# Designing a minibinder against a bacterial cofactor biosynthesis protein

The starting design is an 87-residue minibinder that lays three helices against a bacterial dinitrogenase iron-molybdenum cofactor biosynthesis domain-containing protein. All structures here are computed, and each effect comes from comparing modelled interfaces, with nothing measured.

Target sequence, possibly a single domain: MKIAVTAKGGSLSAQTDERFGRCKYFVIVDSDTMGFTIIENPSFGAASGAGPAAAREISKHSVEVLLTGNVGVNAQQALDAVGVKVVTGIGGLTVKEAVENYLKQQ

Starting design: NKREKELYKLENKLDDESDEIIDKLGDEDKELAKEFNEYLKKQGKLGNYKIPKGMKATKLMKKLVKKAQKLENIDRELNGEPLIKYQ

Structure prediction before any mutation:
């Protein structure tokens, strides 16, 4: 499955970012191979619509699950509308650790 | 830390409020709302949120700029950067 993680850098060893709409990167991990794709978040610096725009961006990459720290009301609604499962409370981890912890609980 | 969690919550609140303002601006003038939102997105890359010179500023546009300025300073505080004093 494809798992998106909000991140401060573009690698599996990068720190996770607690922000969703305004994070710098999404790291999209294939849970079967641990291969990954890096997306620079186009919503960085947006005056409005950051959460919904971020949700639309990750929806283009067949993301099933998002690991992040927090989401706002509008971001949550947008993620629900595109069918992405949201796991919040992620912080203080690398991208790899966040993905591995999630998979261990499945 | 407690301050960072407060800033994340304030950021989310300001984002929700900004979305509401852009929706209201769009109800008044859809093309203006689109152009202004794209303009501010470009300004966000520079950290300098202002009404474009020569553009007539509405009350809603001024409110959106002030929220964008607060969002920029939240990001700067989270990153340990100096805050910007906006006029």
């Amino acid at each position: 499955m494809k798992i998106a993680v909000t991140a401060k850098g573009g690698s599996l060893s990068a720190q996770t970012d607690e922000r969703f709409g305004r994070c710098k990167y999404f790291v999209i991990v294939d849970s079967d191979t641990m291969g990954f794709t890096i997306i620079e978040n186009p919503s960085f610096g947006a005056a409005s619509g950051a959460g919904p725009a971020a949700a639309r961006e990750i929806s283009k990459h067949s993301v099933e699950v998002l690991l992040t720290g927090n989401v706002g009301v509008n971001a949550q609604q947008a993620l629900d509308a595109v069918g992405v499962k949201v796991v919040t409370g992620i912080g203080g981890l690398t991208v790899k650790e966040a993905v591995e912890n999630y998979l261990k609980q499945q | 830390n407690k301050r960072e969690k407060e800033l994340y919550k304030l950021e989310n609140k300001l984002d929700d409020e900004s979305d509401e303002i852009i929706d209201k601006l769009g109800d008044e003038d859809k093309e203006l709302a689109k152009e202004f939102n794209e303009y501010l997105k470009k300004q966000g890359k520079l950290g300098n949120y202002k009404i474009p010179k020569g553009m007539k500023a509405t009350k809603l546009m001024k409110k959106l700029v002030k929220k964008a300025q607060k969002l920029e300073n939240i990001d700067r505080e989270l990153n340990g950067e100096p805050l910007i004093k906006y006029q």

Residues belong to the binder unless assigned to the target. On one side of the site, E11 in helix 1 and D75 in helix 3 form salt bridges with target R19, and D15 forms one with target R22. Y8, L71 and L78 rest against these arginines.

Nearby, N12 touches target G72, while D16 and D19 hydrogen bond to target N74. The target loop from G45 to G49, made of small residues, receives hydrogen bonds from D19, N37 and Y49, and lies against S18, I22, L40 and A68.

## Y8->K, N12->I, I22->H and Y49->N

What follows from three substitutions in helix 1 and one in a loop? Predicted binding is weaker. Originally Y8 lies against target E18 and R19, N12 against target G72 and I22 against target S48, while Y49 hydrogen bonds to the target G45 backbone. The new design cannot be placed reliably, so its contacts are unknown, but lysine beside an arginine may bring repulsion.

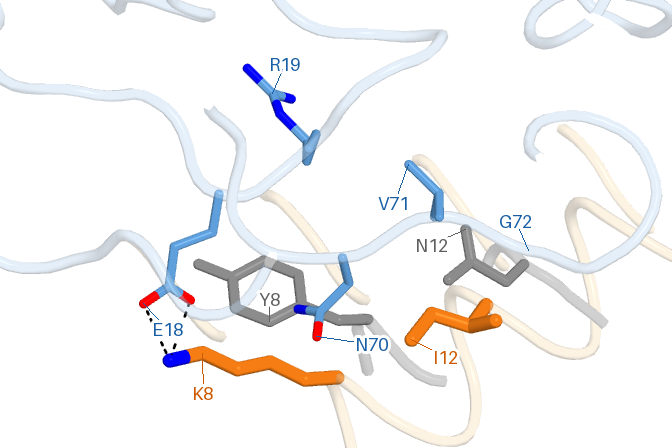
Y8->K and N12->I near target E18, R19 and G72, with old side chains gray, new ones orange and target residues blue. In every panel, a dashed line is a polar contact in that particular model; the description keeps to bonds found in a majority of the models.

## E11->Q, N12->Y and L78->I

How does the starting design respond to this set, spread over helices 1 and 3? The calculation disfavors it and finds no dependable binding position. Glutamine lacks the charge that pairs E11 with target R19. Tyrosine may crowd target G72, and isoleucine branches differently from the leucine resting on target R19.

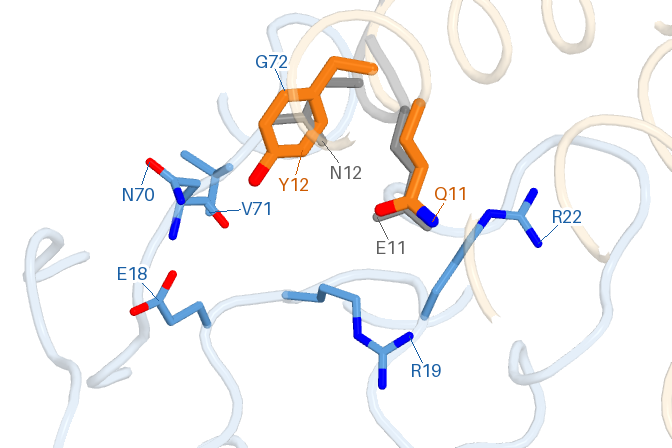
N12->Y and E11->Q beside target R19, R22 and G72.

## E11->Y, D19->S and K41->L

What if two helix 1 acids change along with a helix 2 lysine? This is predicted to impair binding, and the docking becomes uncertain. Tyrosine cannot form the E11 salt bridge, and serine may be too short to reach the partners of D19, the target G49 backbone and target N74. K41 only grazes the target beforehand, making the acids likelier causes.

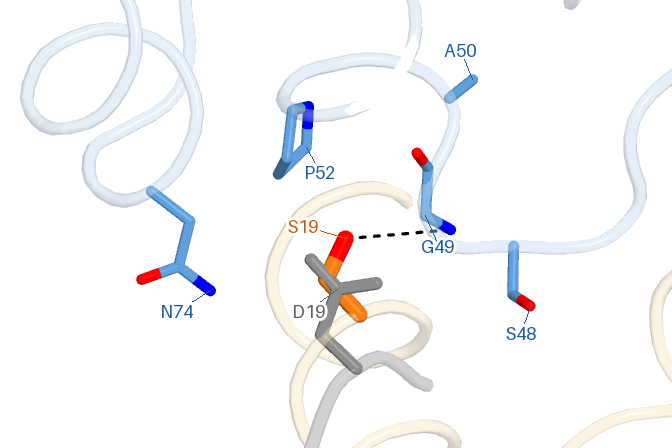
D19->S near target S48, G49 and N74.

## Y8->R, Y49->Q and D75->W

Suppose both tyrosines change together with an aspartate in helix 3: what happens? The combination is predicted to be damaging. No trustworthy complex emerges, but the chemistry suggests a reason. Target R19 would lose its salt bridge to D75 and gain a positive neighbor where the Y8 ring lay.

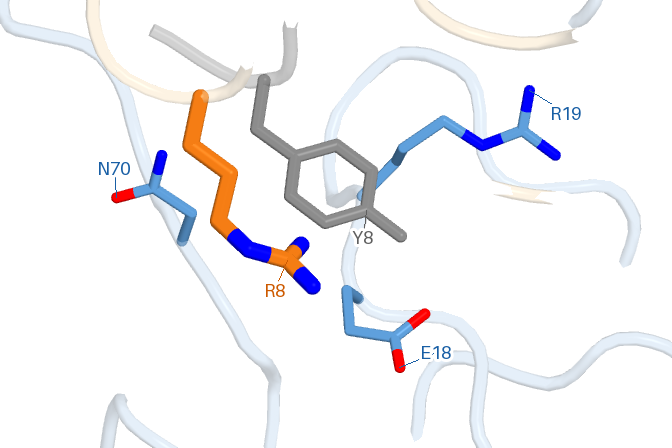
Y8->R beside target E18, R19 and N70.

## D15->E, Y49->Q, L71->E and L78->A

Where do two new glutamates, a glutamine and an alanine take the design? They lead to weaker predicted binding and an unresolved placement. Glutamate keeps the charge that pairs D15 with target R22 but extends it farther. Meanwhile, target R22 and R19 lose the leucines covering them, so extra negative charge may be a poor trade for nonpolar contact.

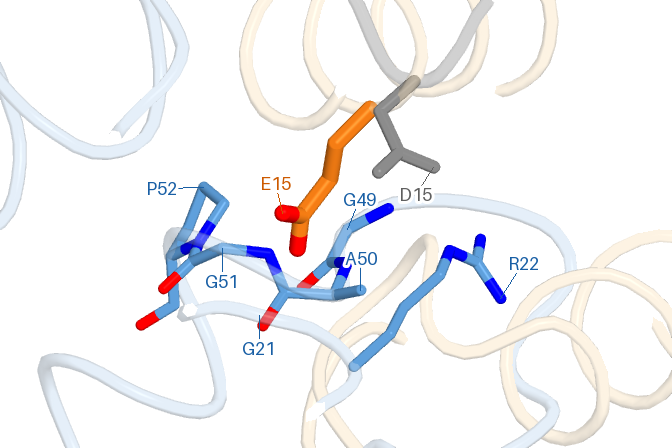
D15->E laid onto the earlier design's pose, near target R22, G49 and A50.

## D15->T, S18->G and L78->A

What is the effect of these compact side chains in helices 1 and 3? They are disfavored by the calculation, which leaves the binder's position in doubt. Threonine cannot form a salt bridge with target R22, and alanine offers target R19 less surface than leucine. Glycine removes the side chain touching target S48 and may also loosen helix 1.

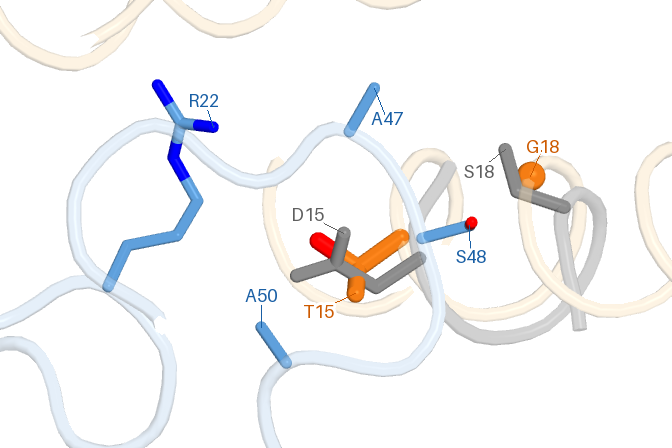
D15->T and S18->G near target R22, A47 and S48.

## D19->H, L64->Q, L71->E and L78->F

How does the binder fare with three helix 3 leucines replaced, plus an aspartate in helix 1? Binding is predicted to be impaired, with no reliable view of the new contacts. Histidine's ring may not fit where D19 bonds to target G49 and N74. L64 only brushes the target, so glutamine there could act through the binder's fold, while the other substitutions reshape the surface facing the target arginines.

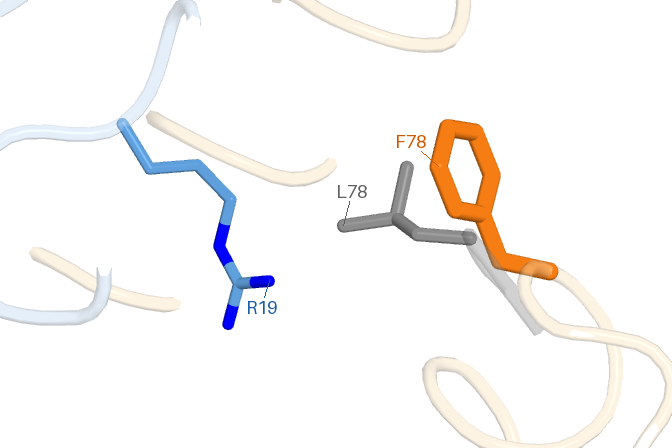
L78->F laid onto the earlier design's pose, beside target R19.

## Y8->K, D16->A, L71->F and L78->Q

What comes of two substitutions each in helices 1 and 3? Predicted binding weakens, and the complex is poorly defined. Alanine cannot make the D16 hydrogen bond to the target N74 backbone. Target R19 also exchanges its tyrosine and leucine neighbors for polar ones, and a ring replaces the leucine at target R22. Any of these could contribute.

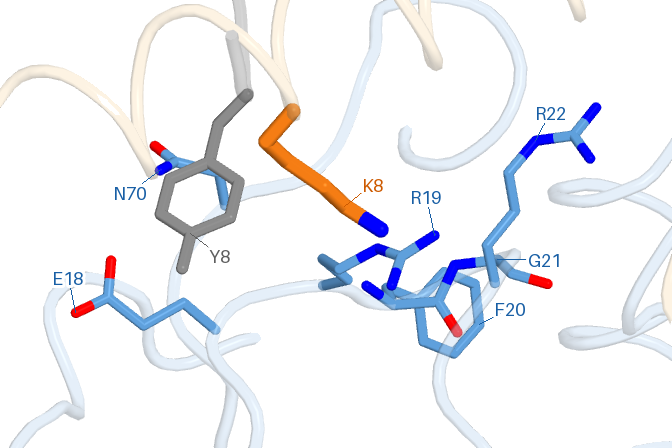
Y8->K laid onto the earlier design's pose, near target E18, R19 and R22.

## K5->E, I22->F and N37->D

What do these substitutions in helices 1 and 2 bring? They are predicted to improve binding, and all three carry forward into the best design so far. F22 touches target S48, as isoleucine did. D37 loses the asparagine's hydrogen bond to that serine, and position 5 has no lasting target contact either way.

These contacts do not explain the gain. A more negative binder may suit the target arginines, although no substitution is tested alone.

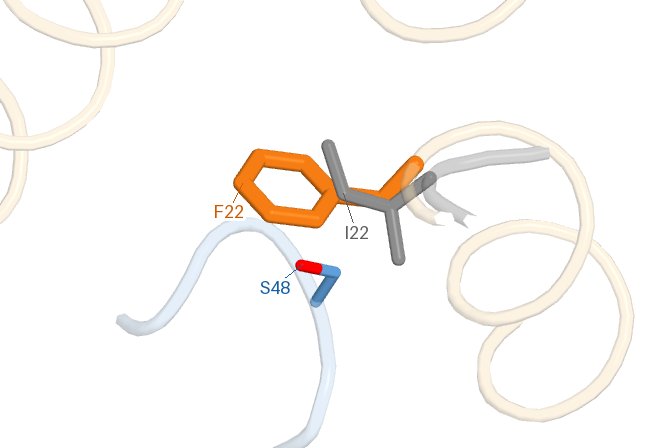
I22->F beside target S48.

## Y8->E, D15->W and D19->S

How does the updated design take three changes along helix 1? Predicted binding is far weaker, and no credible placement remains. Tryptophan removes the salt bridge to target R22, and serine shortens the side chain that bonds to target G49 and N74. Glutamate might attract target R19, but it gives up the ring and sits near the like charge of target E18.

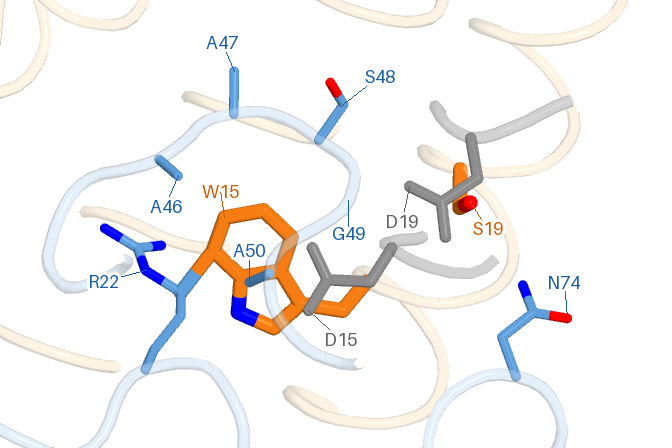
D15->W and D19->S near target R22, G49 and N74.

## E11->G, D15->F, L64->N and L78->F

What happens when two helix 1 acids and two helix 3 leucines are exchanged? The set is predicted to be very damaging. Its docking is uncertain, but neither glycine nor phenylalanine can maintain the salt bridges from E11 and D15 to target R19 and R22. Glycine and asparagine are also poor helix formers, which may add to the cost.

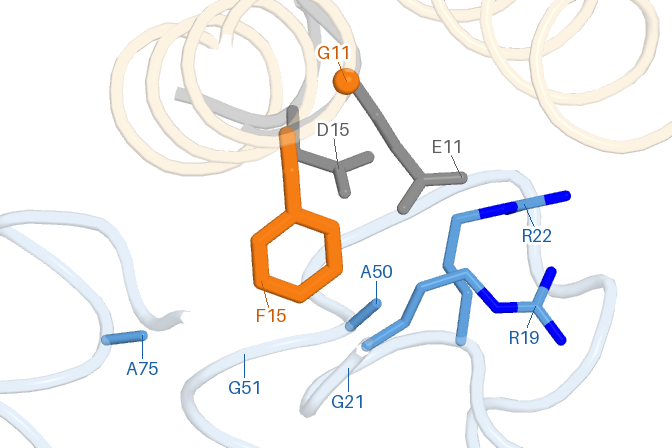
D15->F and E11->G near target R19, G21 and R22.

## Y8->F, I21->T, F36->L and G47->K

What results from changes across helices 1 and 2 and a loop? The calculation favors them, and this becomes the best design so far. F8 keeps the ring against target E18 and R19, suggesting that the tyrosine hydroxyl is dispensable. L36 touches target A47 as phenylalanine did, while positions 21 and 47 have no persistent target contact.

Elsewhere, D37 gains a hydrogen bond to the target A47 backbone, and F22 loses its close contact with target S48. The new bond may help, but it cannot be traced to one substitution.

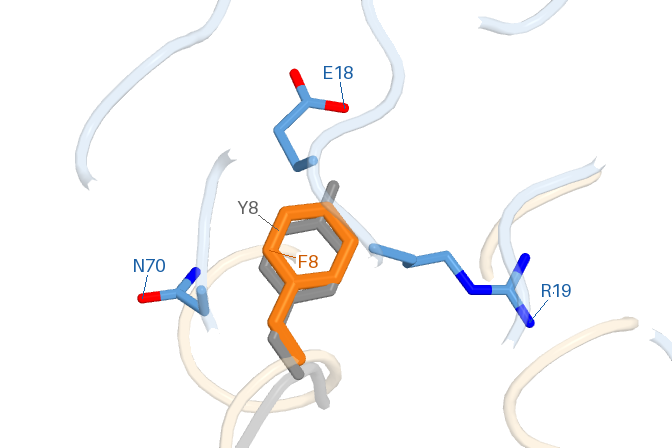
Y8->F beside target E18, R19 and N70.

## D16->N, D19->Y, L64->K and D75->E

How do replacements for three aspartates and a leucine play out? They are predicted to impair binding severely, leaving no well-defined complex. In the best design so far, D16 bonds to the backbone of target V73 and N74, where its charge probably suits backbone NH groups better than neutral asparagine does. Tyrosine is much bulkier than D19, and glutamate may misalign the D75 salt bridge with target R19.

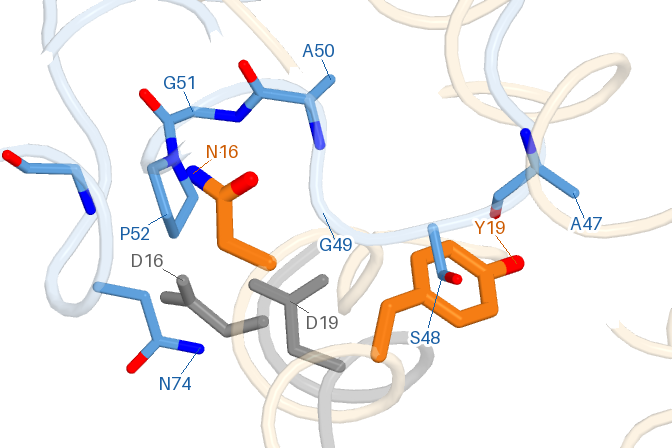
D16->N and D19->Y laid onto the earlier design's pose, near target G49 and N74.

## D19->L, L40->S, L71->S and D75->I

What if two aspartates turn nonpolar while two leucines turn polar? The calculation strongly disfavors this and cannot place the binder with confidence. Leucine cannot make the hydrogen bonds of D19, and isoleucine cannot pair with the charge of target R19. Serine also removes the nonpolar surface that L40, in helix 2, presents to target A47.

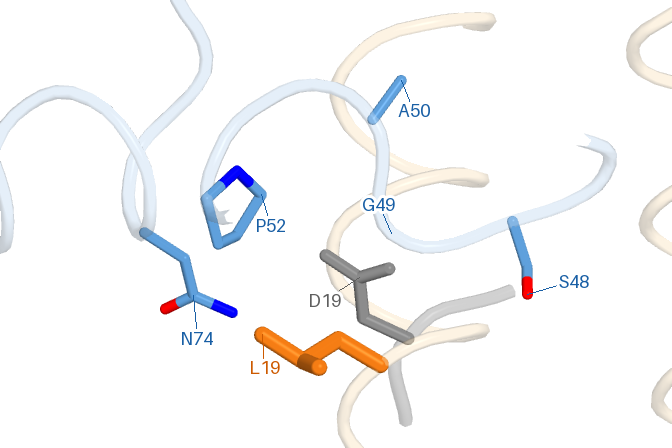
D19->L near target G49, P52 and N74.

## S18->A, Q43->G and Y49->F

What do one helix 1 substitution and two loop substitutions do? Predicted binding is stronger, so all three join the best design so far. A18 touches target S48 just as serine did. Neither loop position holds a target contact before or after, Y49 having already lost its starting hydrogen bond. The contacts leave the gain unexplained, though alanine may steady the helix and glycine may ease a turn.

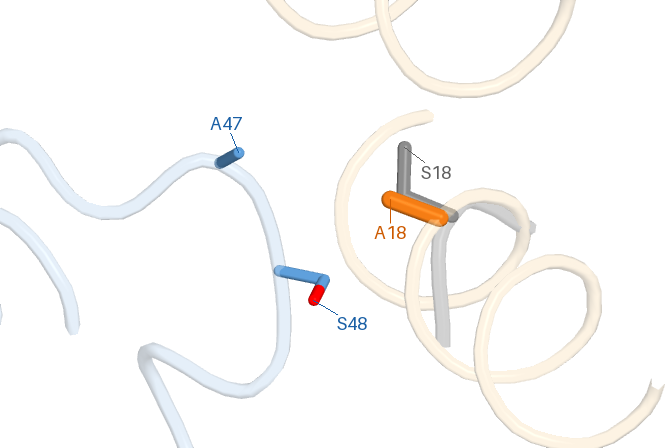
S18->A beside target A47 and S48.

## N1->S, L36->F, Y39->F and L46->V

How does restoring F36 work out alongside three other changes? The combination is predicted to be advantageous and becomes the best design so far. Of the four positions, only 36 touches the target consistently, meeting target A47 with either side chain. Leucine and phenylalanine have each been part of an improvement, so neither is clearly preferred.

D37 now also rests against target A47 and K41 against target A46, while A68 loses contact with target A47. Helix 2 may be settling more closely against this loop.

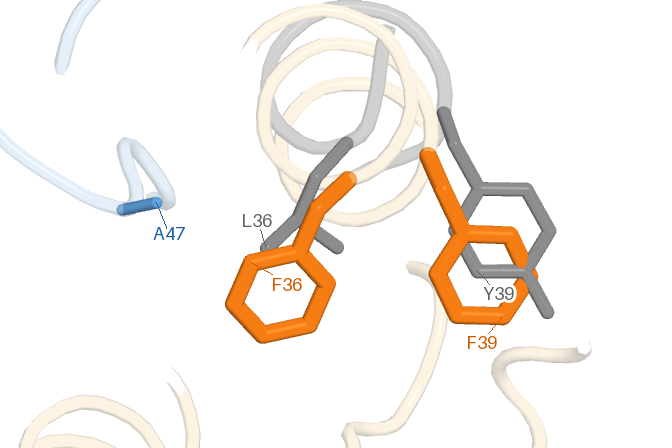
L36->F and Y39->F with target A47.

## F8->A, K41->F, L64->M and D75->N

What is the effect of this set, which involves all three helices? Much weaker binding is predicted, with no dependable docking. Target R19 would lose both the ring at position 8 and the charge at position 75, since asparagine keeps only aspartate's shape. Phenylalanine may also fit poorly where K41 meets target A46.

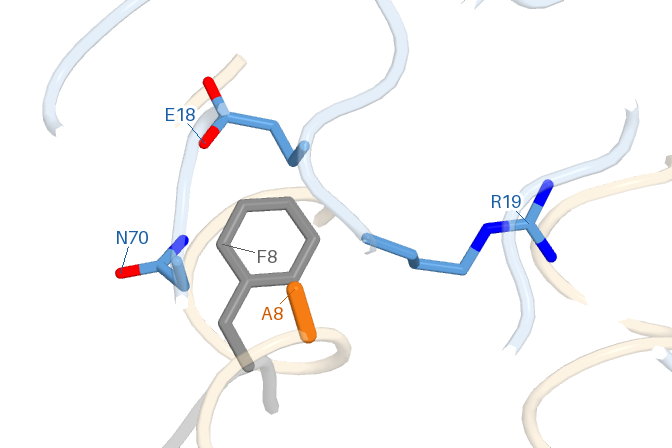
F8->A beside target E18, R19 and N70.

## F8->Y, D19->E, F22->Y and D37->W

What happens when four side chains in helices 1 and 2 grow? The design is heavily disfavored, and its placement is unreliable. Tyrosine at position 8 is compatible with earlier modelled complexes, and F22 only skims target S48, so suspicion falls on the aspartates. Glutamate may overreach the partners of D19, while tryptophan removes the carboxylate that bonds to the target A47 backbone.

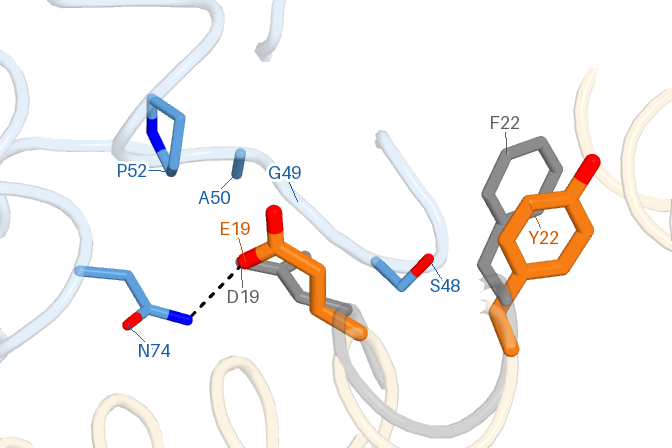
D19->E and F22->Y near target S48, G49 and N74.

## E11->S, D16->A, L40->H and D75->P

Where do substitutions at three acids and a helix 2 leucine lead? They are predicted to be highly damaging, and the binding position cannot be established. Target R19 loses its partners E11 and D75, and alanine cannot replace the backbone hydrogen bonds of D16. Histidine puts a polar ring where L40 meets target A47, and proline may distort helix 3.

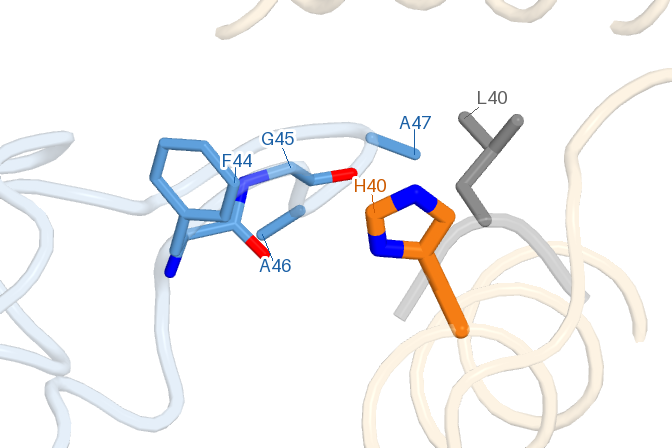
L40->H near target G45, A46 and A47.

## What this target wants from a binder

The best design overall is the one completed by N1->S, L36->F, Y39->F and L46->V. Its interface is modelled with confidence, and its predicted binding is far stronger than that of the starting design.

Final design: SKREEELFKLENKLDDEADETFDKLGDEDKELAKEFDEFLKKGGKVKNFKIPKGMKATKLMKKLVKKAQKLENIDRELNGEPLIKYQ

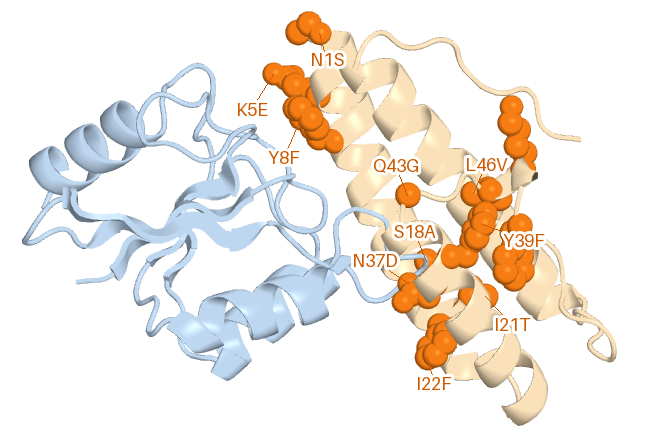
The whole final complex, with the target pale blue, the binder pale orange and side chains that differ from the start as orange spheres.

The predictions favor acids facing the target arginines: E11 and D75 for target R19, and D15 for target R22. Around these they favor nonpolar cover, from an aromatic ring at position 8 and leucines at 71 and 78.

They also favor short aspartates where the target exposes its backbone, with D16 at target V73 and N74, D19 at target G49 and the side chain of target N74, and D37 at target A47. Close contact completes the fit: N12 meets target G72, a small residue at 18 meets target S48, L40 and a hydrophobic residue at 36 meet target A47, and K41 meets target A46.

Because substitutions always come in groups, each individual preference is an inference. Still, the predicted gains all come from sets that preserve the original acidic contacts and make modest changes around them. The calculations argue against neutralizing or lengthening those acids, replacing them with bulky rings, or stripping the nonpolar cover from the target arginines.